The target is the sensor histidine kinase RcsC from Bacteroidota, possibly a single domain of it: MRELLFTDFSSSSGGKIYNWAGKTILIAEDTDCSFLYLKTVLRNTAASILWASTGQEAINLVREHKEIDVILMDINMPGISGFEATVGIHSIRPSIPVIAQTAYVHDNEVELCYASGCIDYIPKPIDKNLLLEKLSVFLGAGVPKPQKEISG

The starting binder is a nanobody, numbered sequentially along its chain: QVQLQESGGGLVQPGGSLRLSCAASGLTDSIYAMGWFRQAPGKEREFVAMIVASGGRADYADSVKGRFTISRDNGKNTVYLQMDSLKPEDTAVYYCAAREYDEDGRPRGGIYASWGQGTQVTVSS

The predicted pose of the binder on its target:
Amino acid sequence: MRELLFTDFSSSSGGKIYNWAGKTILIAEDTDCSFLYLKTVLRNTAASILWASTGQEAINLVREHKEIDVILMDINMPGISGFEATVGIHSIRPSIPVIAQTAYVHDNEVELCYASGCIDYIPKPIDKNLLLEKLSVFLGAGVPKPQKEISG
Amino acid sequence: QVQLQESGGGLVQPGGSLRLSCAASGLTDSIYAMGWFRQAPGKEREFVAMIVASGGRADYADSVKGRFTISRDNGKNTVYLQMDSLKPEDTAVYYCAAREYDEDGRPRGGIYASWGQGTQVTVSS
Repeated sequence: MRELLFTDFSSSSGGKIYNWAGKTILIAEDTDCSFLYLKTVLRNTAASILWASTGQEAINLVREHKEIDVILMDINMPGISGFEATVGIHSIRPSIPVIAQTAYVHDNEVELCYASGCIDYIPKPIDKNLLLEKLSVFLGAGVPKPQKEISG
Repeated sequence: QVQLQESGGGLVQPGGSLRLSCAASGLTDSIYAMGWFRQAPGKEREFVAMIVASGGRADYADSVKGRFTISRDNGKNTVYLQMDSLKPEDTAVYYCAAREYDEDGRPRGGIYASWGQGTQVTVSS
């Protein structure tokens, strides 16, 4: 194996591998399509995923599951808002980090995110790499992809 | 230190109205949001409403939207909760709380450090 057959720049393009085995992410997202997207973004991280389709369901899951490490909270859900849900969650477990998903970075929505107890926000549409970076603060840093995977 | 004092609770018939007040004193310049919570006997404390100091934007529990209005006194650290169309399920002790920046100027996460003593609201025929 002496010659480089093709330079495989895709293996050097700089993805990160995240290993979040033993970590649990609660996703509060009211639509199946939005949840499926987030689940797909996270599928290679080994994180366990819990899904709440309403803010009240998110509160109930926090009460039932002590293992939740971080919450992605869609602020704009029908029924109770993600702000109300975040307050409710922190009345049960004040230390859980909540990252808000918001379409409106203006109109004081970011201030309400912090006032409800969110530690950070991510604007919609959600960028995969930004999401993984923000989650890594709480779940563990990524490592560069190994290049030897290609030589099979 | 922030101190909070609620007033305005009482007994009211279903469909009636009450106005709660919460006055903040002490180091009030650190307050960036104030809110109302309530607790009925045997239940967990629940969110009712909050308002941010800048711009006056508010959020409400779904169960009170359209019936309750949170507002701030101009130039003062007093918030009000106007409660209209009251129902028996609104019966609770109502607490005021404030959100403060930490010493590094960042929002405090998750915890309301200071609460008022509470004021009883009873909706009963």

Every structure and binding outcome described here comes from a prediction model, and none has been measured.

What does Tyr32→Val do in the binder's CDR1? The design ranks worse. Tyr32 rests against the target's helical Tyr114 and Ala115, whereas the variant cannot be docked reliably. Valine is probably too short to cover that surface, so the starting design remains the parent sequence.

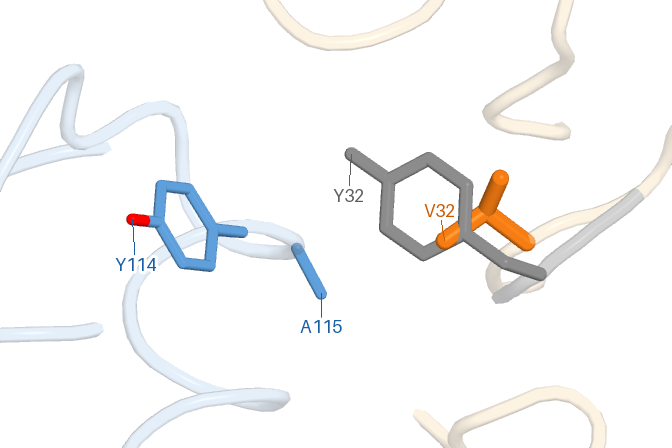
Tyr32→Val, laid onto the parent's pose by target Tyr114 and Ala115, with the old side chain gray, the new one orange and target residues blue. In every panel, a dashed line is a polar contact in that particular model; the discussion ignores those that don't recur across predictions.

How does Arg57→Tyr fare in CDR2? Predicted binding is reduced. Arg57 lies along target Asn108 and Leu112 and forms a salt bridge with Glu109. The variant's placement is uncertain, perhaps because a stiff, neutral ring cannot imitate a flexible, charged chain.

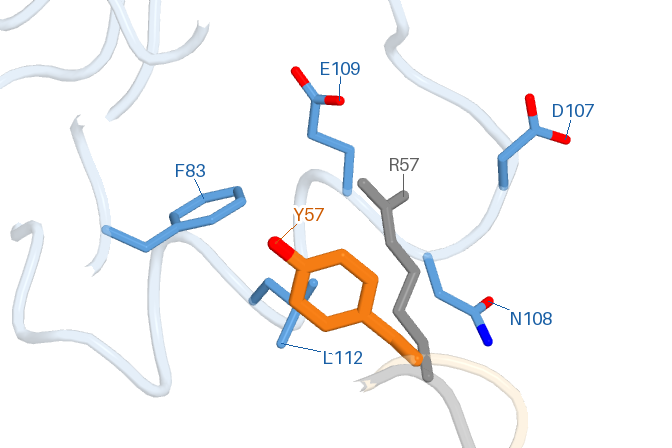
Arg57→Tyr, laid onto the parent's pose near target Asn108, Glu109 and Leu112.

What happens when Tyr32→Val is paired with Ser54→Arg in CDR2? The calculation disfavors the pair. Tyr32's packing and Ser54's hydrogen bond to target Glu111 give way to no dependable arrangement. Since the valine ranks worse by itself, this step says little about the arginine.

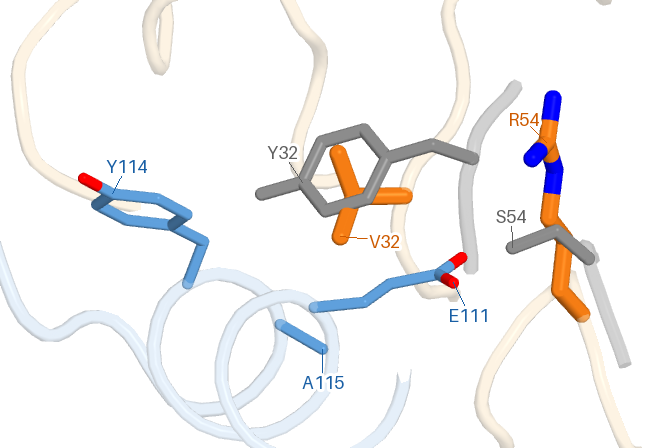
Tyr32→Val and Ser54→Arg with target Glu111, Tyr114 and Ala115.

What comes of Arg99→Gly with Gly110→Ser, both in CDR3? Predicted affinity decreases. Arg99 touches target Ala115 and hydrogen-bonds to the backbone of Ala115 and Ser116, while Gly110 only grazes His90, Pro94 and Gly117. The variant has no clear binding position. Losing arginine's bonds is a plausible cause, but the two substitutions cannot be separated.

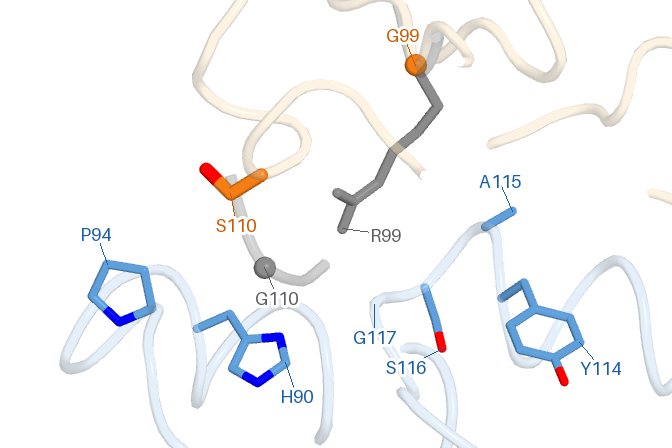
Arg99→Gly and Gly110→Ser, laid onto the parent's pose near target His90, Pro94, Ala115, Ser116 and Gly117.

What is the effect of Val52→Asp in CDR2? The design is predicted to bind more weakly. Val52 sits against target Glu111, so aspartate would bring two negative charges together. Repulsion may explain why the model finds no convincing complex.

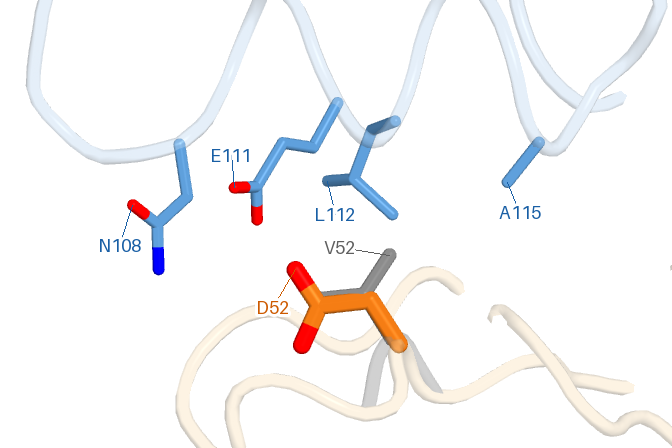
Val52→Asp, laid onto the parent's pose beside target Glu111 and Leu112.

How do Gly109→Pro and Ile111→Val fare together in CDR3? The design ranks far better and becomes the parent sequence. Where Gly109 merely brushed target Pro94 and Gly117, proline nestles against Ile119. Valine keeps isoleucine's contact with target Pro94 and adds His90, although the binder's Tyr32 leaves target Ala115. Proline may stiffen the loop while valine fits more snugly, but neither can take sole credit.

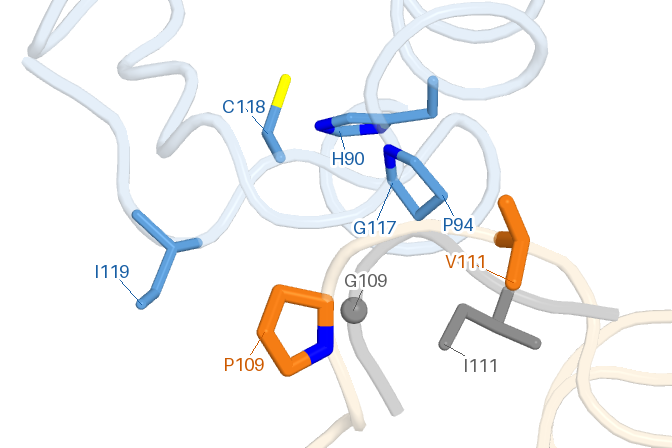
Gly109→Pro and Ile111→Val with target His90, Pro94 and Ile119.

What follows from Ser54→Arg plus Asp59→Thr in CDR2? Predicted binding is greatly reduced. In the parent, Ser54 hydrogen-bonds to target Glu111, and Asp59 bonds to Ser81 while touching Phe83 and Leu112. The variant cannot be placed with confidence, and this step alone cannot show which substitution is responsible.

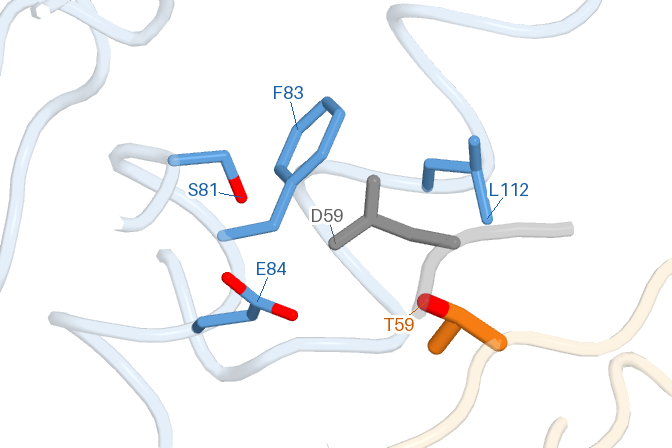
Asp59→Thr with target Ser81, Phe83, Glu84 and Leu112.

What does Pro107→Val do in CDR3? It ranks worse. Pro107 leans on target Tyr114, but the variant docks differently, with valine against target Leu50. The proline ring may help hold the loop in a shape that suits the original site.

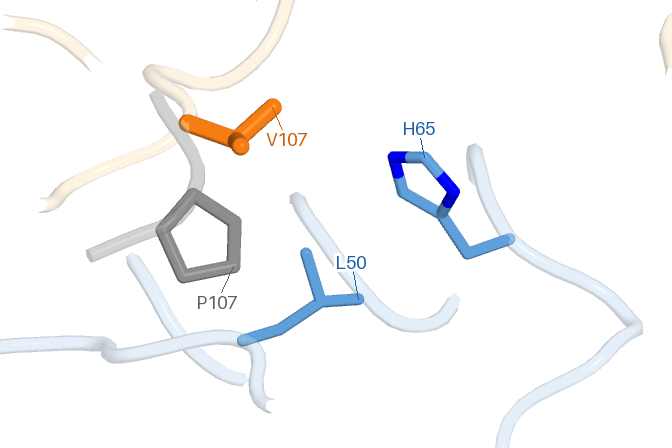
Pro107→Val near target Leu50 and His65, with the parent laid onto the variant's pose.

How does Arg57→Tyr behave in the current parent sequence? Predicted affinity decreases sharply, and the docking is again unreliable. Here Arg57 lies against target Asn108 without a salt bridge to Glu109, so that bridge cannot be the whole explanation. Arginine's slender shape may matter too.

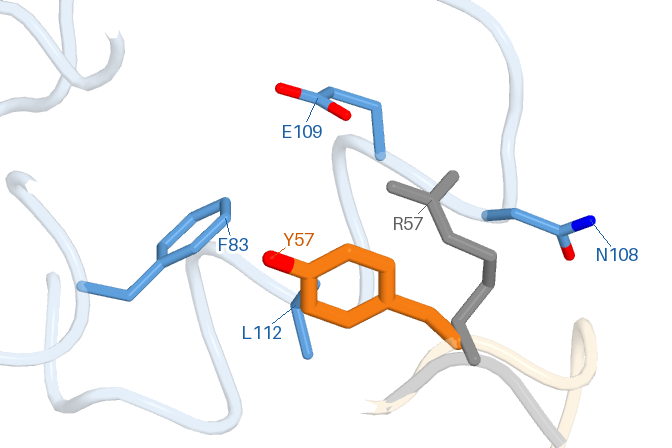
Arg57→Tyr, laid onto the parent's pose near target Phe83, Asn108, Glu109 and Leu112.

What results from Asp59→Gly? The calculation disfavors it. Glycine gives up the bond to target Ser81 and the contact with Phe83, and scarcely reaches Leu112. The binder's Tyr32 regains target Ala115 and moves its hydrogen bond from the backbone of Tyr114 to that of Glu111, but this apparently does not make up for the missing side chain.

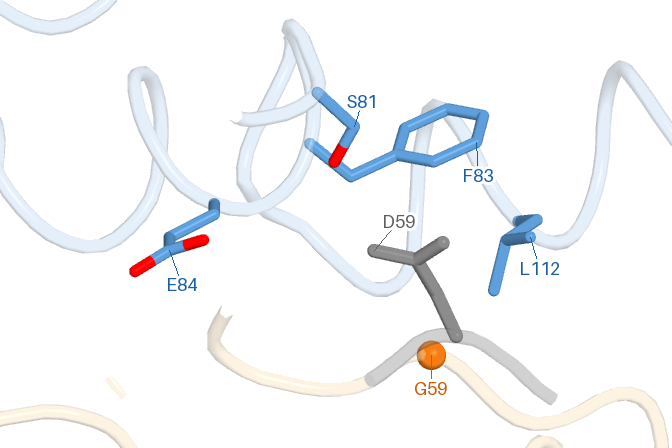
Asp59→Gly with target Ser81, Phe83 and Leu112.

What about Tyr32→Trp in CDR1? The design is predicted to bind far more weakly, with no trustworthy placement. The parent's tyrosine both lies against target Tyr114 and hydrogen-bonds to its backbone. Since valine also ranks worse, the position seems to need tyrosine's particular size and hydroxyl group.

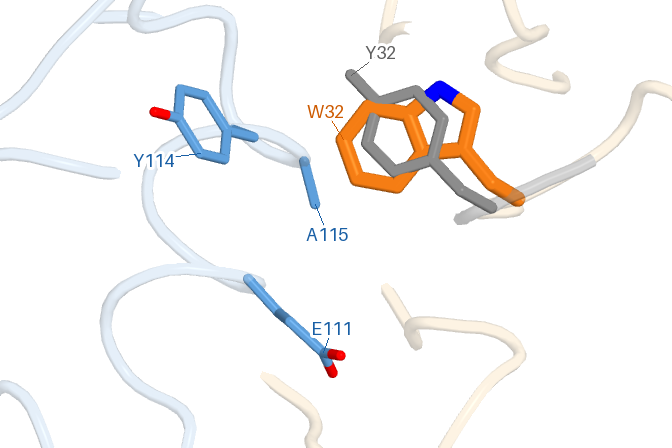
Tyr32→Trp with target Glu111, Tyr114 and Ala115.

How does Pro109→Ile fare in CDR3? It ranks far worse. Proline contacts target Ile119, while the isoleucine variant settles into no clear complex. Both residues are nonpolar, which suggests that proline's compact shape or backbone restraint is what counts.

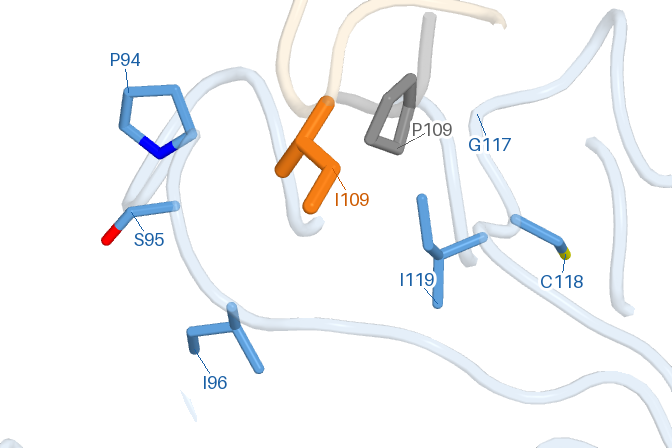
Pro109→Ile with target Pro94, Gly117 and Ile119.

What does Ser54→Arg do on its own? Predicted affinity increases greatly, and this becomes the parent sequence. Serine's hydrogen bond to target Glu111 disappears, and arginine only skims that residue. Elsewhere, the binder's Tyr32 regains target Ala115 and shifts its bond from the backbone of Tyr114 to that of Glu111. The binder's Arg99 switches a backbone bond from target Ser116 to Tyr114, and Val52 loses target Leu112.

Attraction to the acidic helix may help, but the contacts do not clearly explain so large a gain. The earlier pairs containing this arginine probably suffered from their other substitution, or from the combination.

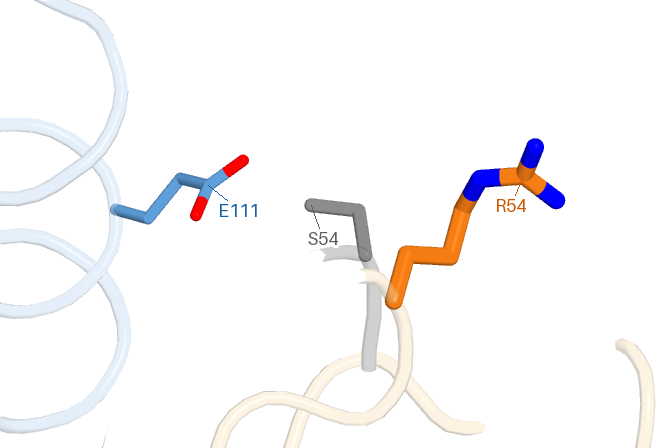
Ser54→Arg beside target Glu111.

What happens with Gly55→Ser, next door in CDR2? Predicted binding is improved, and the substitution joins the parent sequence. Glycine has no lasting target contact, whereas serine's hydroxyl bonds to Glu111, plausibly filling the role Ser54 once had. The binder's Asp59 loses its bond to target Ser81, so that bond appears dispensable.

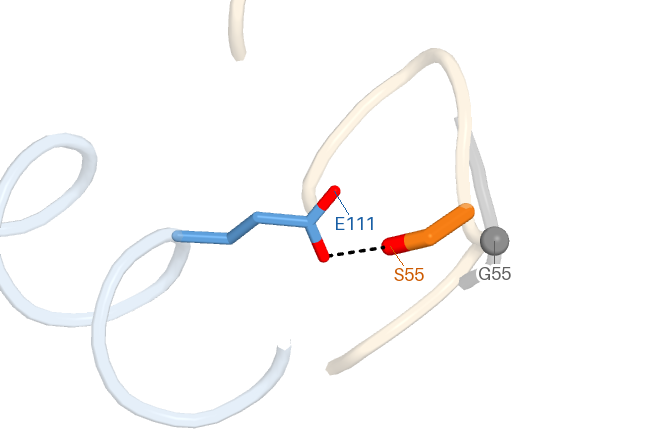
Gly55→Ser beside target Glu111.

What is the effect of Arg99→Ser in CDR3? The calculation strongly disfavors it. Arginine touches target Ala115 and bonds to the backbone of Tyr114 and Ala115, but serine makes no persistent contact. The binder's Val111 also loses its packing and backbone bond with target Pro94, suggesting that Arg99 steadies more of the loop.

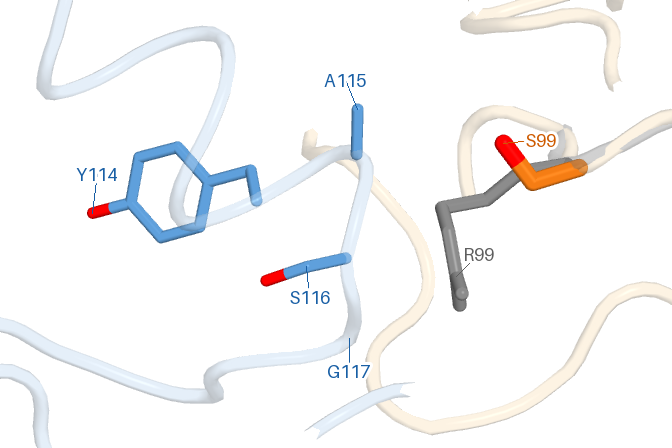
Arg99→Ser with target Tyr114, Ala115, Ser116 and Gly117.

And what of Arg99→Asn? The design is predicted to bind much more weakly. Asparagine only brushes target Tyr114 and Ala115 in place of arginine's hydrogen bonds. The binder's Val111 loses its backbone bond to target Pro94, while framework Asp62 gains a contact with target Ile80. Polarity alone seems insufficient without arginine's reach and charge.

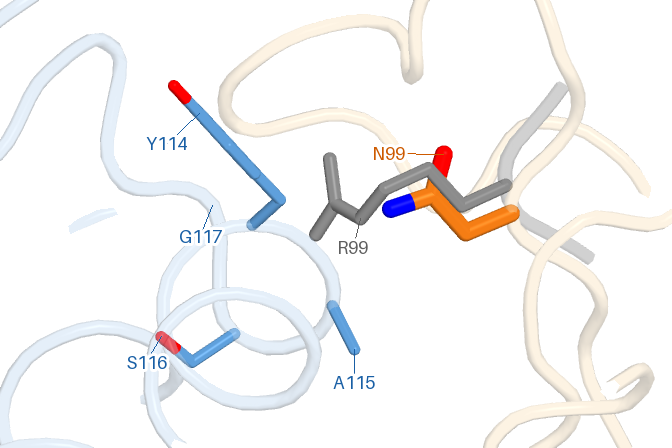
Arg99→Asn with target Tyr114, Ala115, Ser116 and Gly117.

The best design overall carries Ser54→Arg, Gly55→Ser, Gly109→Pro and Ile111→Val. It ranks far better than the start, and its interface is predicted with confidence: QVQLQESGGGLVQPGGSLRLSCAASGLTDSIYAMGWFRQAPGKEREFVAMIVARSGRADYADSVKGRFTISRDNGKNTVYLQMDSLKPEDTAVYYCAAREYDEDGRPRPGVYASWGQGTQVTVSS

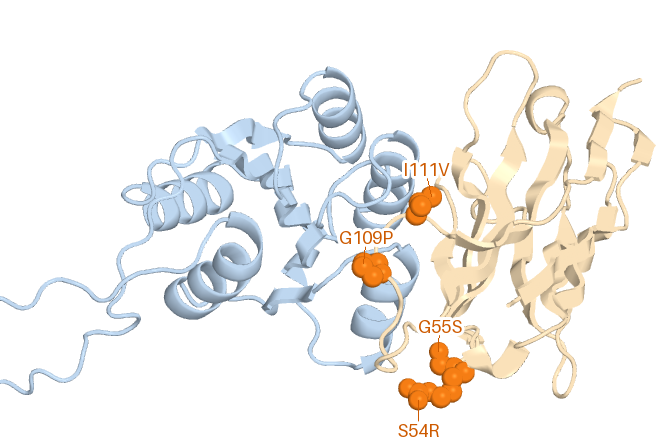
The final complex, with the target pale blue, the binder pale orange and side chains that differ from the start as orange spheres.

The predictions favor a binder that grips the target helix around Glu111, Tyr114 and Ala115. On the binder, that means tyrosine at 32, long, positive arginine at 99, uncharged valine at 52, arginines at 54 and 57, and a small hydrogen-bond donor at 55. Asp59 covers target Phe83 and Leu112. In CDR3, compact nonpolar residues are favored: Pro107 against target Tyr114, Pro109 against Ile119, and Val111 against His90 and Pro94. The binder's untested Phe37, Phe47 and Met50 add packing around target Phe83 and Val87, and its Glu44 pairs with target Arg63.

The calculation disfavors an acid at binder position 52, shorter side chains at 99, tyrosine at 57, valine or tryptophan at 32, glycine and probably threonine at 59, and branched replacements for the prolines at 107 and 109.